# Mutating an antibody against a HicA family toxin

The target was a HicA family toxin of a type II toxin-antitoxin system, from unclassified Caudoviricetes, and the binder was an antibody Fv. All structures and outcomes here were computed, and none was tested by experiment.

Target sequence: MARRKQKRRDFEVAEQLGWVNEGRTKSGHYRLRHPVSGQVYIVAGTGGRGRGTANAVSALRRMTPA

Starting design: VH: EVQLVESGGGLVKPGGSLKLSCAASGFDVNIGTISWVRQTPEKRLEWVATIFNGGTNIYYPDSVKGRFTISRDNAKNSLYLQMSSLRSEDTAMYYCARYGHFFDSGGTYAYWGQGTSVTVSS VL: EIVLTQSPALMAASPGEKVTITCSVSLSDDDGSVFWYQQKSETSPKPWIYGNDNLNSGVPVRFSGSGSGTSYSLTISSMEAEDAATYYCQQFLRGTLTFGGGTKLEIK

Folding the sequences together gives this model.
């Protein structure tokens, strides 16, 4: 049986808030879009930990429409 | 395992009302994004309602706005679609669908129920 | 109003043929993308391709996606009988979820 993929906290928060993954950018980041606002947030492709992940989580929450 | 089971469909006359249910298991209806999506007899897929972020964000297309209301019951882990002022063009198979994981479905509708049929006819 | 127009609405292909299905968006969005679903008779849709060109789990590598702006496509490099289905493109725009009209693909 295949092992489940681990989730990063910024991706988990984005999923919970309704963001969708539009794929990787040329620089290897991920383009996330919120369907309600149409706004885009670019999140790091390689491990976000500590400050980088916390910043992404804060931004995703702030940018999610009320 | 994530599962969604729709119920409550049937035959109703124009102007009538109907309440659809979506029983969820394998996840908490308060978390993530769930929509009602319908498929017409012509096989067109049409978005009907979305509930985001534990119910604080609810959105409808203009075609159903004011006539349809999405809601949830946390104790039953269920979603509902209350439909009123029904028209013949509301005839469709109604699906309850949930967003999946970013690296599988891109956070789009990975989980669908089997649907419940609604027919609006004189 | 945002419209996703799929072309063709109906087509058939023989085993081994290359298949291309198109999805045109009425508004330009240079950084947008489409999502593709496969639906077989008597079943609900399945996610197939996300973010233009990322295959969902279990999708055969003969499928690919491409496009940008107003024009997107799904390609099957070599048609197989199991690929007969209806394919829908989908996009998210400002609180609206919009599907294309579908392309019914049949095996010859």
């Amino acid at each position: 049986m295949a092992r489940r993929k681990q989730k990063r906290r910024d991706f988990e928060v984005a999923e919970q808030l309704g963001w969708v993954n539009e794929g990787r950018t040329k620089s290897g980041h991920y383009r996330l879009r919120h369907p309600v606002s149409g706004q885009v947030y670019i999140v790091a492709g390689t491990g976000g930990r500590g400050r980088g992940t916390a910043n992404a989580v804060s931004a995703l929450r702030r940018m999610t429409p009320a | 395992e994530v599962q969604l089971v729709e119920s409550g469909g049937g035959l109703v006359k124009p102007g009538g009302s109907l309440k659809l249910s979506c029983a969820a298991s394998g996840f908490d209806v308060n978390i993530g994004t769930i929509s009602w999506v319908r498929q017409t007899p012509e096989k067109r897929l049409e978005w009907v309602a979305t509930i985001f972020n534990g119910g604080t964000n609810i959105y409808y297309p203009d075609s159903v706005k004011g006539r349809f209301t999405i809601s949830r019951d946390n104790a039953k882990n269920s979603l509902y679609l209350q439909m009123s002022s029904l028209r013949s063009e509301d005839t469709a198979m109604y699906y309850c669908a949930r967003y999946g994981h970013f690296f599988d479905s891109g956070g789009t509708y990975a989980y669908w129920g089997q649907g419940t049929s609604v027919t609006v006819s004189s | 109003e945002i419209v996703l127009t799929q072309s063709p609405a109906l087509m058939a292909a023989s085993p081994g043929e290359k298949v291309t299905i198109t999805c045109s968006v009425s508004l330009s969005d240079d950084d947008g993308s489409v999502f593709w679903y496969q639906q077989k008779s008597e079943t609900s849709p399945k996610p197939w391709i996300y973010g233009n060109d990322n295959l969902n789990s279990g999708v055969p590598v003969r499928f690919s996606g491409s496009g940008s702006g107003t024009s997107y496509s799904l390609t099957i490099s070599s048609m197989e009988a199991e690929d007969a289905a209806t394919y829908y493109c989908q996009q998210f725009l400002r609180g609206t979820l919009t599907f294309g009209g579908g392309t019914k693909l049949e095996i010859k």

Heavy and light chain residues carry the prefixes H: and L:, and target residues carry none. Numbering runs sequentially along each chain.

In the starting model, H:Phe102 of CDR-H3 lay between a target helix (Phe11, Ala14, Glu15) and the neighbouring strands (Val20, Asn21, Leu32). CDR-H2 covered Leu17, Gly18, His34 and Val36. The light chain met Val20 and Glu22 through CDR-L1, and the Pro35 loop through CDR-L3. This design served as the first lead.

## Round 1: H:Gly106 to Arg, L:Asp31 to Ser

H:Gly106 in CDR-H3 formed a backbone hydrogen bond with Asn21, while L:Asp31 in CDR-L1 only grazed Glu22, Arg31 and Arg33. The pair ranked lower than the starting design.

L:Ser31 gained a backbone hydrogen bond to Arg33, but H:Arg106 found no lasting partner, and H:Phe102 lost its backbone bonds to Glu15 and Asn21. Replacing a flexible glycine may have unsettled the loop.

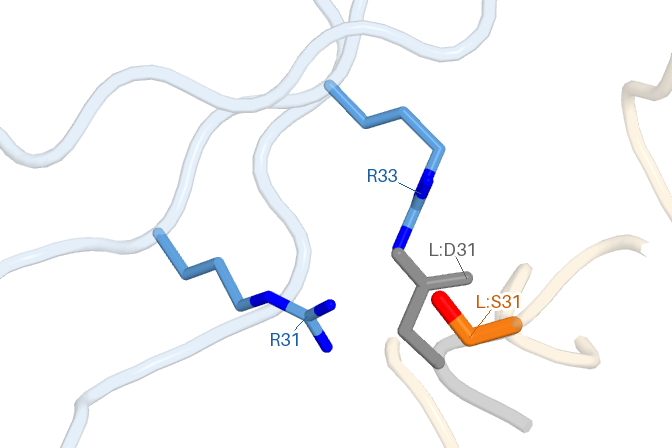
L:Asp31 to Ser near Arg31 and Arg33, with the old binder overlaid on the new pose, the old side chain gray, the new one orange and target residues blue. The close-ups each come from a single predicted structure, whose polar contacts are dashed; some don't hold up in repeat predictions, and the text doesn't count them.

## Round 2: H:Gly106 to Glu, L:Gly95 to Ile

Both glycines bonded through their backbones, H:Gly106 to Asn21 and L:Gly95, in CDR-L3, to Pro35 and Val36. Predicted affinity was lower.

The binder shifted on the target. L:Ile95 packed against Pro35 and Val36 but kept only the bond to Pro35, and H:Glu106 made no stable contact. With both charges now tried at H:106, the loss of glycine seemed a likelier problem than the charge.

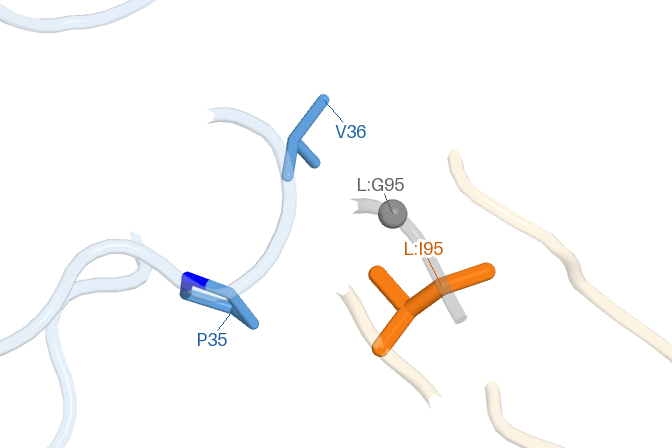
L:Gly95 to Ile beside Pro35 and Val36.

## Round 3: L:Ser33 to Arg, L:Phe35 to Arg

In CDR-L1, L:Ser33 rested against Glu22, and L:Phe35 against Val20 and Glu22. The double mutant was a poorer predicted binder.

L:Arg35 formed a salt bridge with Glu22 but gave up Val20, while L:Arg33 touched Glu22 and came near the like-charged Arg31. The salt bridge perhaps could not repay the loss of aromatic cover over a hydrophobic residue.

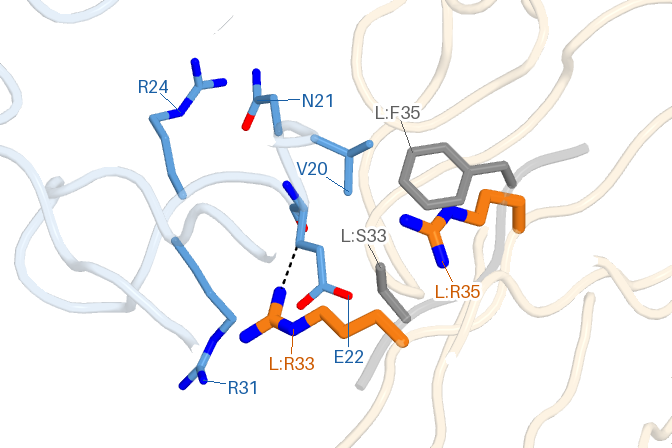
L:Ser33 to Arg and L:Phe35 to Arg, with Val20, Glu22 and Arg31.

## Round 4: H:Tyr59 to Asp, L:Phe92 to Trp

H:Tyr59 in CDR-H2 leaned on Val36, and L:Phe92 in CDR-L3 on Val20 and Pro35. Together, the mutations were predicted to be deleterious.

L:Trp92 held Pro35 but not Val20, and H:Asp59 lost touch with the target. A short, charged side chain is a poor partner for valine, which could explain the result.

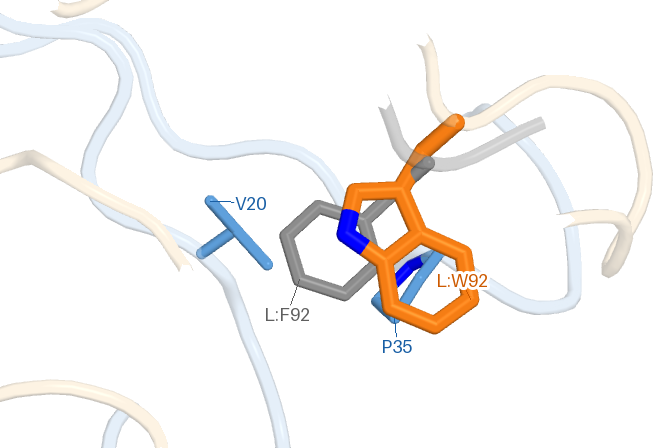
L:Phe92 to Trp near Val20 and Pro35.

## Round 5: L:Ser33 to Lys, L:Phe92 to Trp

L:Ser33 contacted Glu22, and L:Phe92 lay on Val20 and Pro35. This combination ranked higher and became the current lead.

L:Trp92 again packed on Pro35. L:Lys33 lay against Glu22, despite the nearby positive charge of Arg31. Elsewhere, L:Asp31 gained a salt bridge with Arg31, H:Phe52 reached Leu17, and H:Gly107 took over the Asn21 backbone bond from H:Gly106. Lysine may suit the acidic Glu22, but neither mutation was tested alone. Tryptophan's presence here did suggest that H:Asp59 had been the liability in round 4.

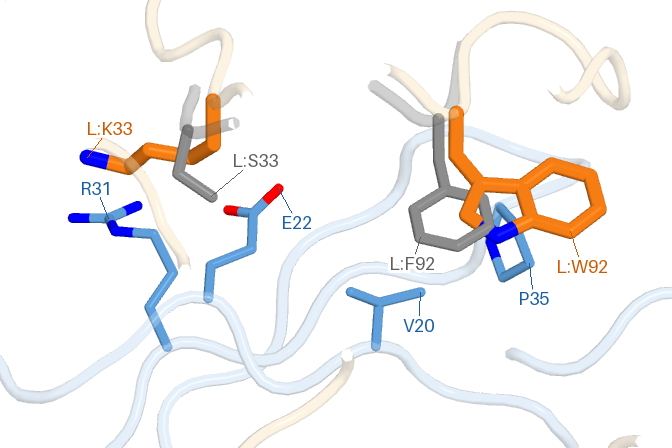
L:Phe92 to Trp and L:Ser33 to Lys, with Val20, Glu22, Arg31 and Pro35.

## Round 6: L:Asp29 to Tyr, L:Arg94 to Ile

Both residues sat at the rim, L:Asp29 of CDR-L1 brushing Arg33 and Gly38, and L:Arg94 of CDR-L3 brushing Pro35 and Val36. The change was predicted to be neutral, and the current lead stayed.

L:Tyr29 remained peripheral. L:Ile94 added a backbone bond to Pro35, while H:Asn53 lost one to Gln16. These side chains probably contributed little in either form.

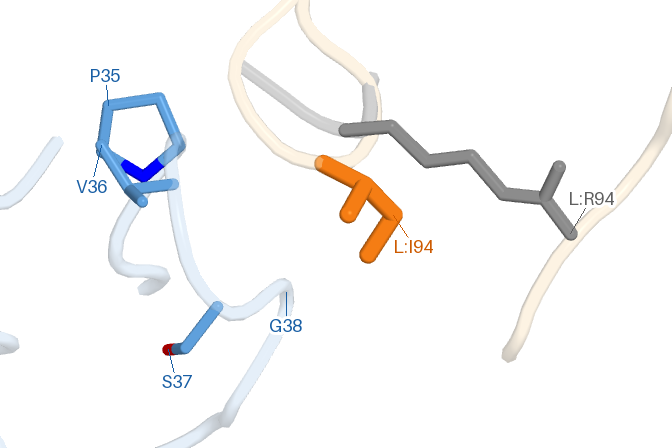
L:Arg94 to Ile beside Pro35, Val36 and Gly38.

## Round 7: L:Asp31 to Ser, L:Tyr50 to Leu

L:Asp31 had a salt bridge with Arg31 and a backbone bond to Arg33, and the framework residue L:Tyr50 covered Glu22 and Gly23. Predicted affinity was far lower.

L:Ser31 hydrogen-bonded to Arg33 but could not replace the salt bridge, and L:Leu50 made no lasting contact. H:Gly107 also lost Asn21. Removing both a charge pair and a flat ring over the strand likely loosened the light chain's hold.

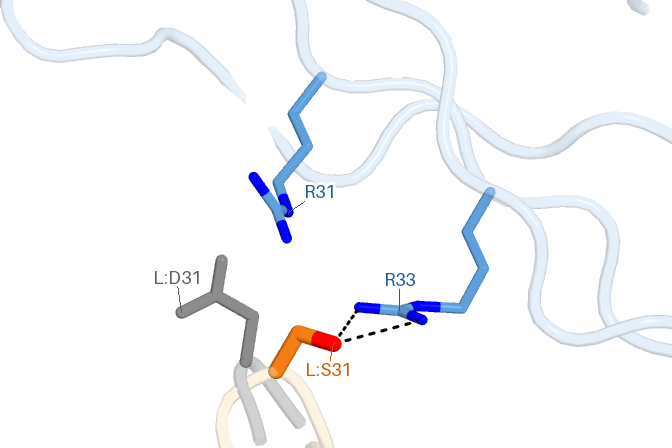
L:Asp31 to Ser facing Arg31 and Arg33.

## Round 8: H:Phe103 to Pro, H:Ser105 to Asp

In CDR-H3, H:Phe103 touched Phe11, and H:Ser105 had no consistent partner. The variant was a better predicted binder and took over as the current lead.

H:Pro103 packed on both Phe11 and Tyr30, and H:Asp105 made a backbone hydrogen bond to Asn21. New backbone bonds also joined H:Phe102 to Lys7 and L:Asp30 to Arg33. Proline restricts the backbone and sits well against aromatic rings, so it may have steadied the loop, though aspartate could share the credit.

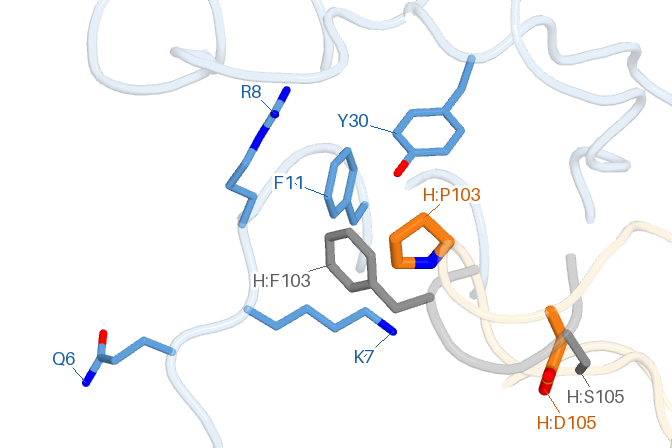
H:Phe103 to Pro and H:Ser105 to Asp, with Lys7, Arg8, Phe11 and Tyr30.

## Round 9: H:Gly107 to Tyr, L:Asp31 to Glu

H:Gly107 in CDR-H3 bonded to the Asn21 backbone, and L:Asp31 engaged Arg31 and Arg33. The result ranked far below the current lead.

L:Glu31 preserved the salt bridge. H:Tyr107 packed on Asn21 without the backbone bond, and H:Phe52 lost Leu17, Gly18 and His34. Since the charge pair survived, the glycine replacement seemed the likelier cause.

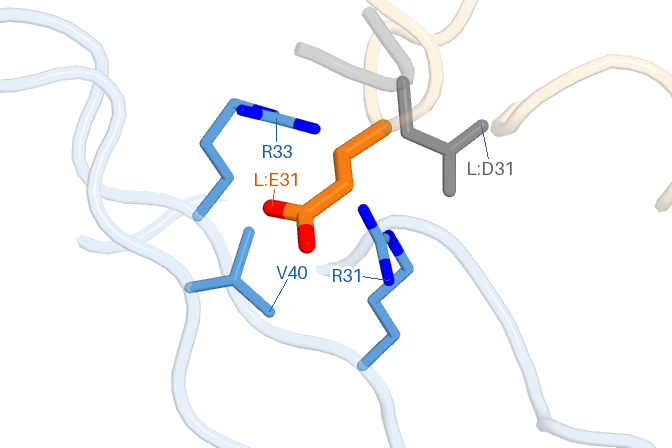
L:Asp31 to Glu near Arg31 and Arg33.

## Round 10: H:Phe52 to Tyr, H:Tyr99 to Phe

H:Phe52 in CDR-H2 covered Leu17, Gly18 and His34, and H:Tyr99 in CDR-H3 lay on Val20. The exchange was predicted to be harmless but brought no gain, so it was not carried forward.

H:Tyr52 kept Leu17 and Gly18, though not His34, and H:Phe99 kept Val20. The rings apparently mattered more than a hydroxyl group.

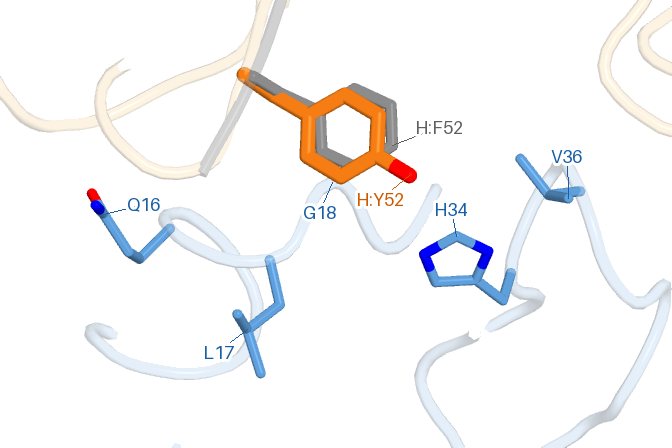
H:Phe52 to Tyr beside Leu17, Gly18 and His34.

## Round 11: H:Gly107 to Ser, L:Lys33 to Ser

H:Gly107 held the backbone of Asn21, and L:Lys33 lay against Glu22 near Arg31. This pair was predicted to be strongly deleterious.

L:Ser33 hydrogen-bonded to Glu22, but H:Ser107 had no stable contact, and H:Phe52 again lost Leu17, Gly18 and His34. The resemblance to round 9 suggested that even a small side chain at H:107 was disruptive, although losing the lysine may have contributed.

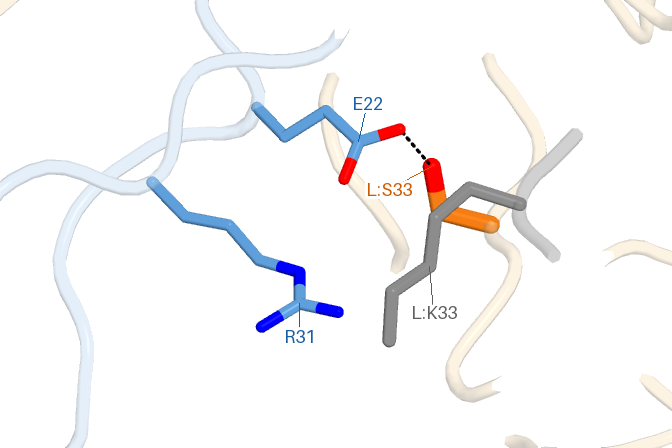
L:Lys33 to Ser near Glu22 and Arg31.

## Round 12: H:Asn53 to Gln, H:Pro103 to Val

H:Asn53 in CDR-H2 bonded to the Gln16 backbone and touched Leu17, while H:Pro103 sat on Phe11 and Tyr30. Predicted affinity fell below that of the current lead.

H:Gln53 merely packed on Gln16, and H:Val103 kept only Phe11. H:Phe102 traded its backbone bonds to Lys7 and Glu15 for one to Asn21. Both loops may have fitted the helix less closely.

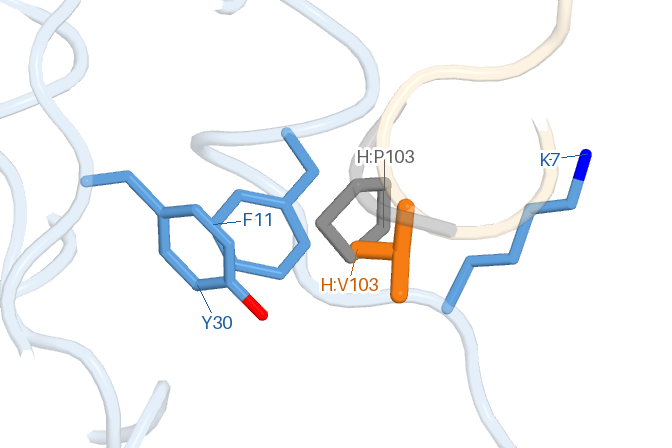
H:Pro103 to Val, with Lys7, Phe11 and Tyr30.

## Round 13: H:Tyr59 to Glu, H:Pro103 to Leu

H:Tyr59 rested on Val36, and H:Pro103 on Phe11 and Tyr30. The mutations were predicted to be harmful.

Both replacements kept those partners, so their own contacts did not explain the result. Elsewhere, H:Phe52 moved from Leu17 and His34 toward Pro35 and Val36. A charge beside valine, or the loss of proline's rigidity, might have been responsible.

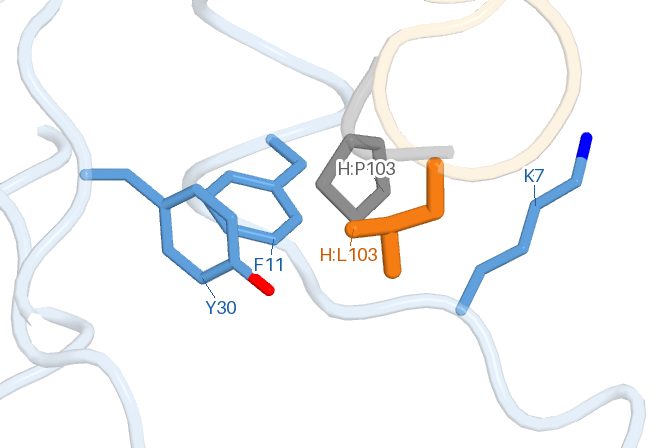
H:Pro103 to Leu, with Lys7, Phe11 and Tyr30.

## Round 14: H:Ile31 to Gln, L:Gly95 to Val

H:Ile31 in CDR-H1 only skimmed Glu15, and L:Gly95 bonded to the Pro35 backbone. The variant ranked lower.

H:Gln31 gained a hydrogen bond to Gln16, and L:Val95 kept its bond while packing on Pro35 and Val36. However, H:Phe52 lost Leu17 and L:Asp30 lost Arg33. As in round 2, a branched side chain at L:95 may have added local packing at the expense of the wider fit.

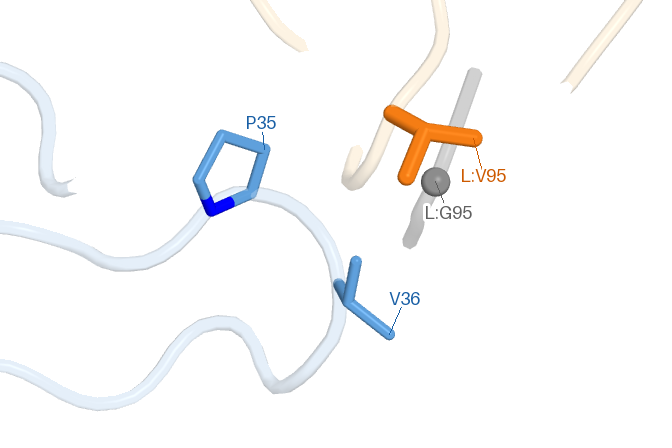
L:Gly95 to Val beside Pro35 and Val36.

## Round 15: H:Phe52 to Asn, H:Gly106 to Leu

H:Phe52 lay over Leu17, Gly18 and His34, while H:Gly106 by now only grazed Asn21. This was a much poorer predicted binder.

H:Asn52 scarcely reached Gln16 and Leu17, and H:Leu106 added no firm contact. The backbone bonds of H:Phe102 and H:Asp105 disappeared. Losing the aromatic ring probably exposed a packing surface, while leucine may have distorted CDR-H3.

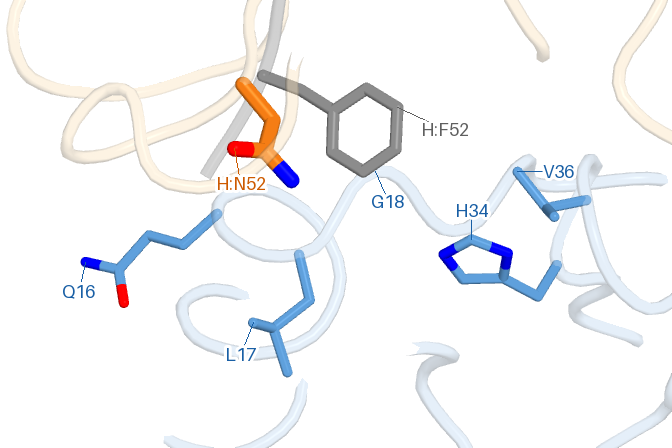
H:Phe52 to Asn near Gln16, Leu17, Gly18 and His34.

## The final design

The best design came from round 8 and carried L:Ser33 to Lys, L:Phe92 to Trp, H:Phe103 to Pro and H:Ser105 to Asp. It ranked far higher than the start, and its interface was predicted with confidence.

Final sequence: VH: EVQLVESGGGLVKPGGSLKLSCAASGFDVNIGTISWVRQTPEKRLEWVATIFNGGTNIYYPDSVKGRFTISRDNAKNSLYLQMSSLRSEDTAMYYCARYGHFPDDGGTYAYWGQGTSVTVSS VL: EIVLTQSPALMAASPGEKVTITCSVSLSDDDGKVFWYQQKSETSPKPWIYGNDNLNSGVPVRFSGSGSGTSYSLTISSMEAEDAATYYCQQWLRGTLTFGGGTKLEIK

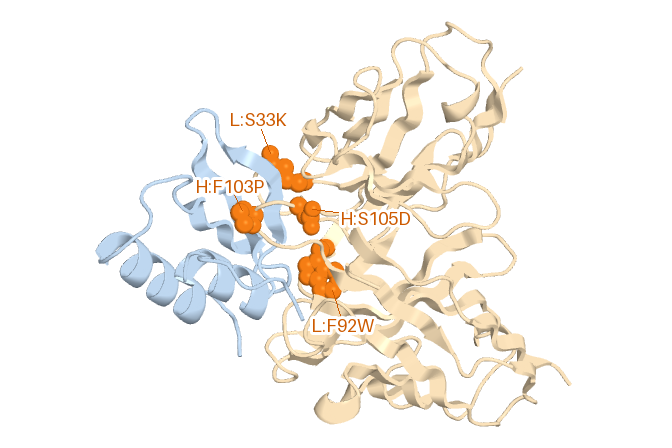
The whole final complex, with the target pale blue, the binder pale orange and side chains that differ from the start as orange spheres.

## What this target wants from a binder

Because mutations came in pairs, preferences at single positions are inferences. In CDR-H3, the predictions favor an aromatic anchor at H:102 (never varied), with H:Pro103 against Phe11 and Tyr30, H:Asp105 bonding to Asn21, and glycines at H:106 and H:107. H:Arg98, also unchanged, pairs with Glu15.

Around that loop, they favor aromatic rings at H:52 over Leu17 and Gly18, H:59 on Val36, H:99 and L:35 on Val20, L:50 on Glu22 and Gly23, and L:92 on Pro35. The preferred polar residues are H:Asn53 at Gln16 and Leu17, L:Asp31 opposite Arg31, and L:Lys33 beside Glu22. The rim positions L:29 and L:94 appear tolerant.

The predictions argue against replacing H:Gly106, H:Gly107 or L:Gly95, trading aromatic rings for charged or smaller side chains at H:52, H:59, L:35 or L:50, and accepting a new local contact that costs the fit elsewhere.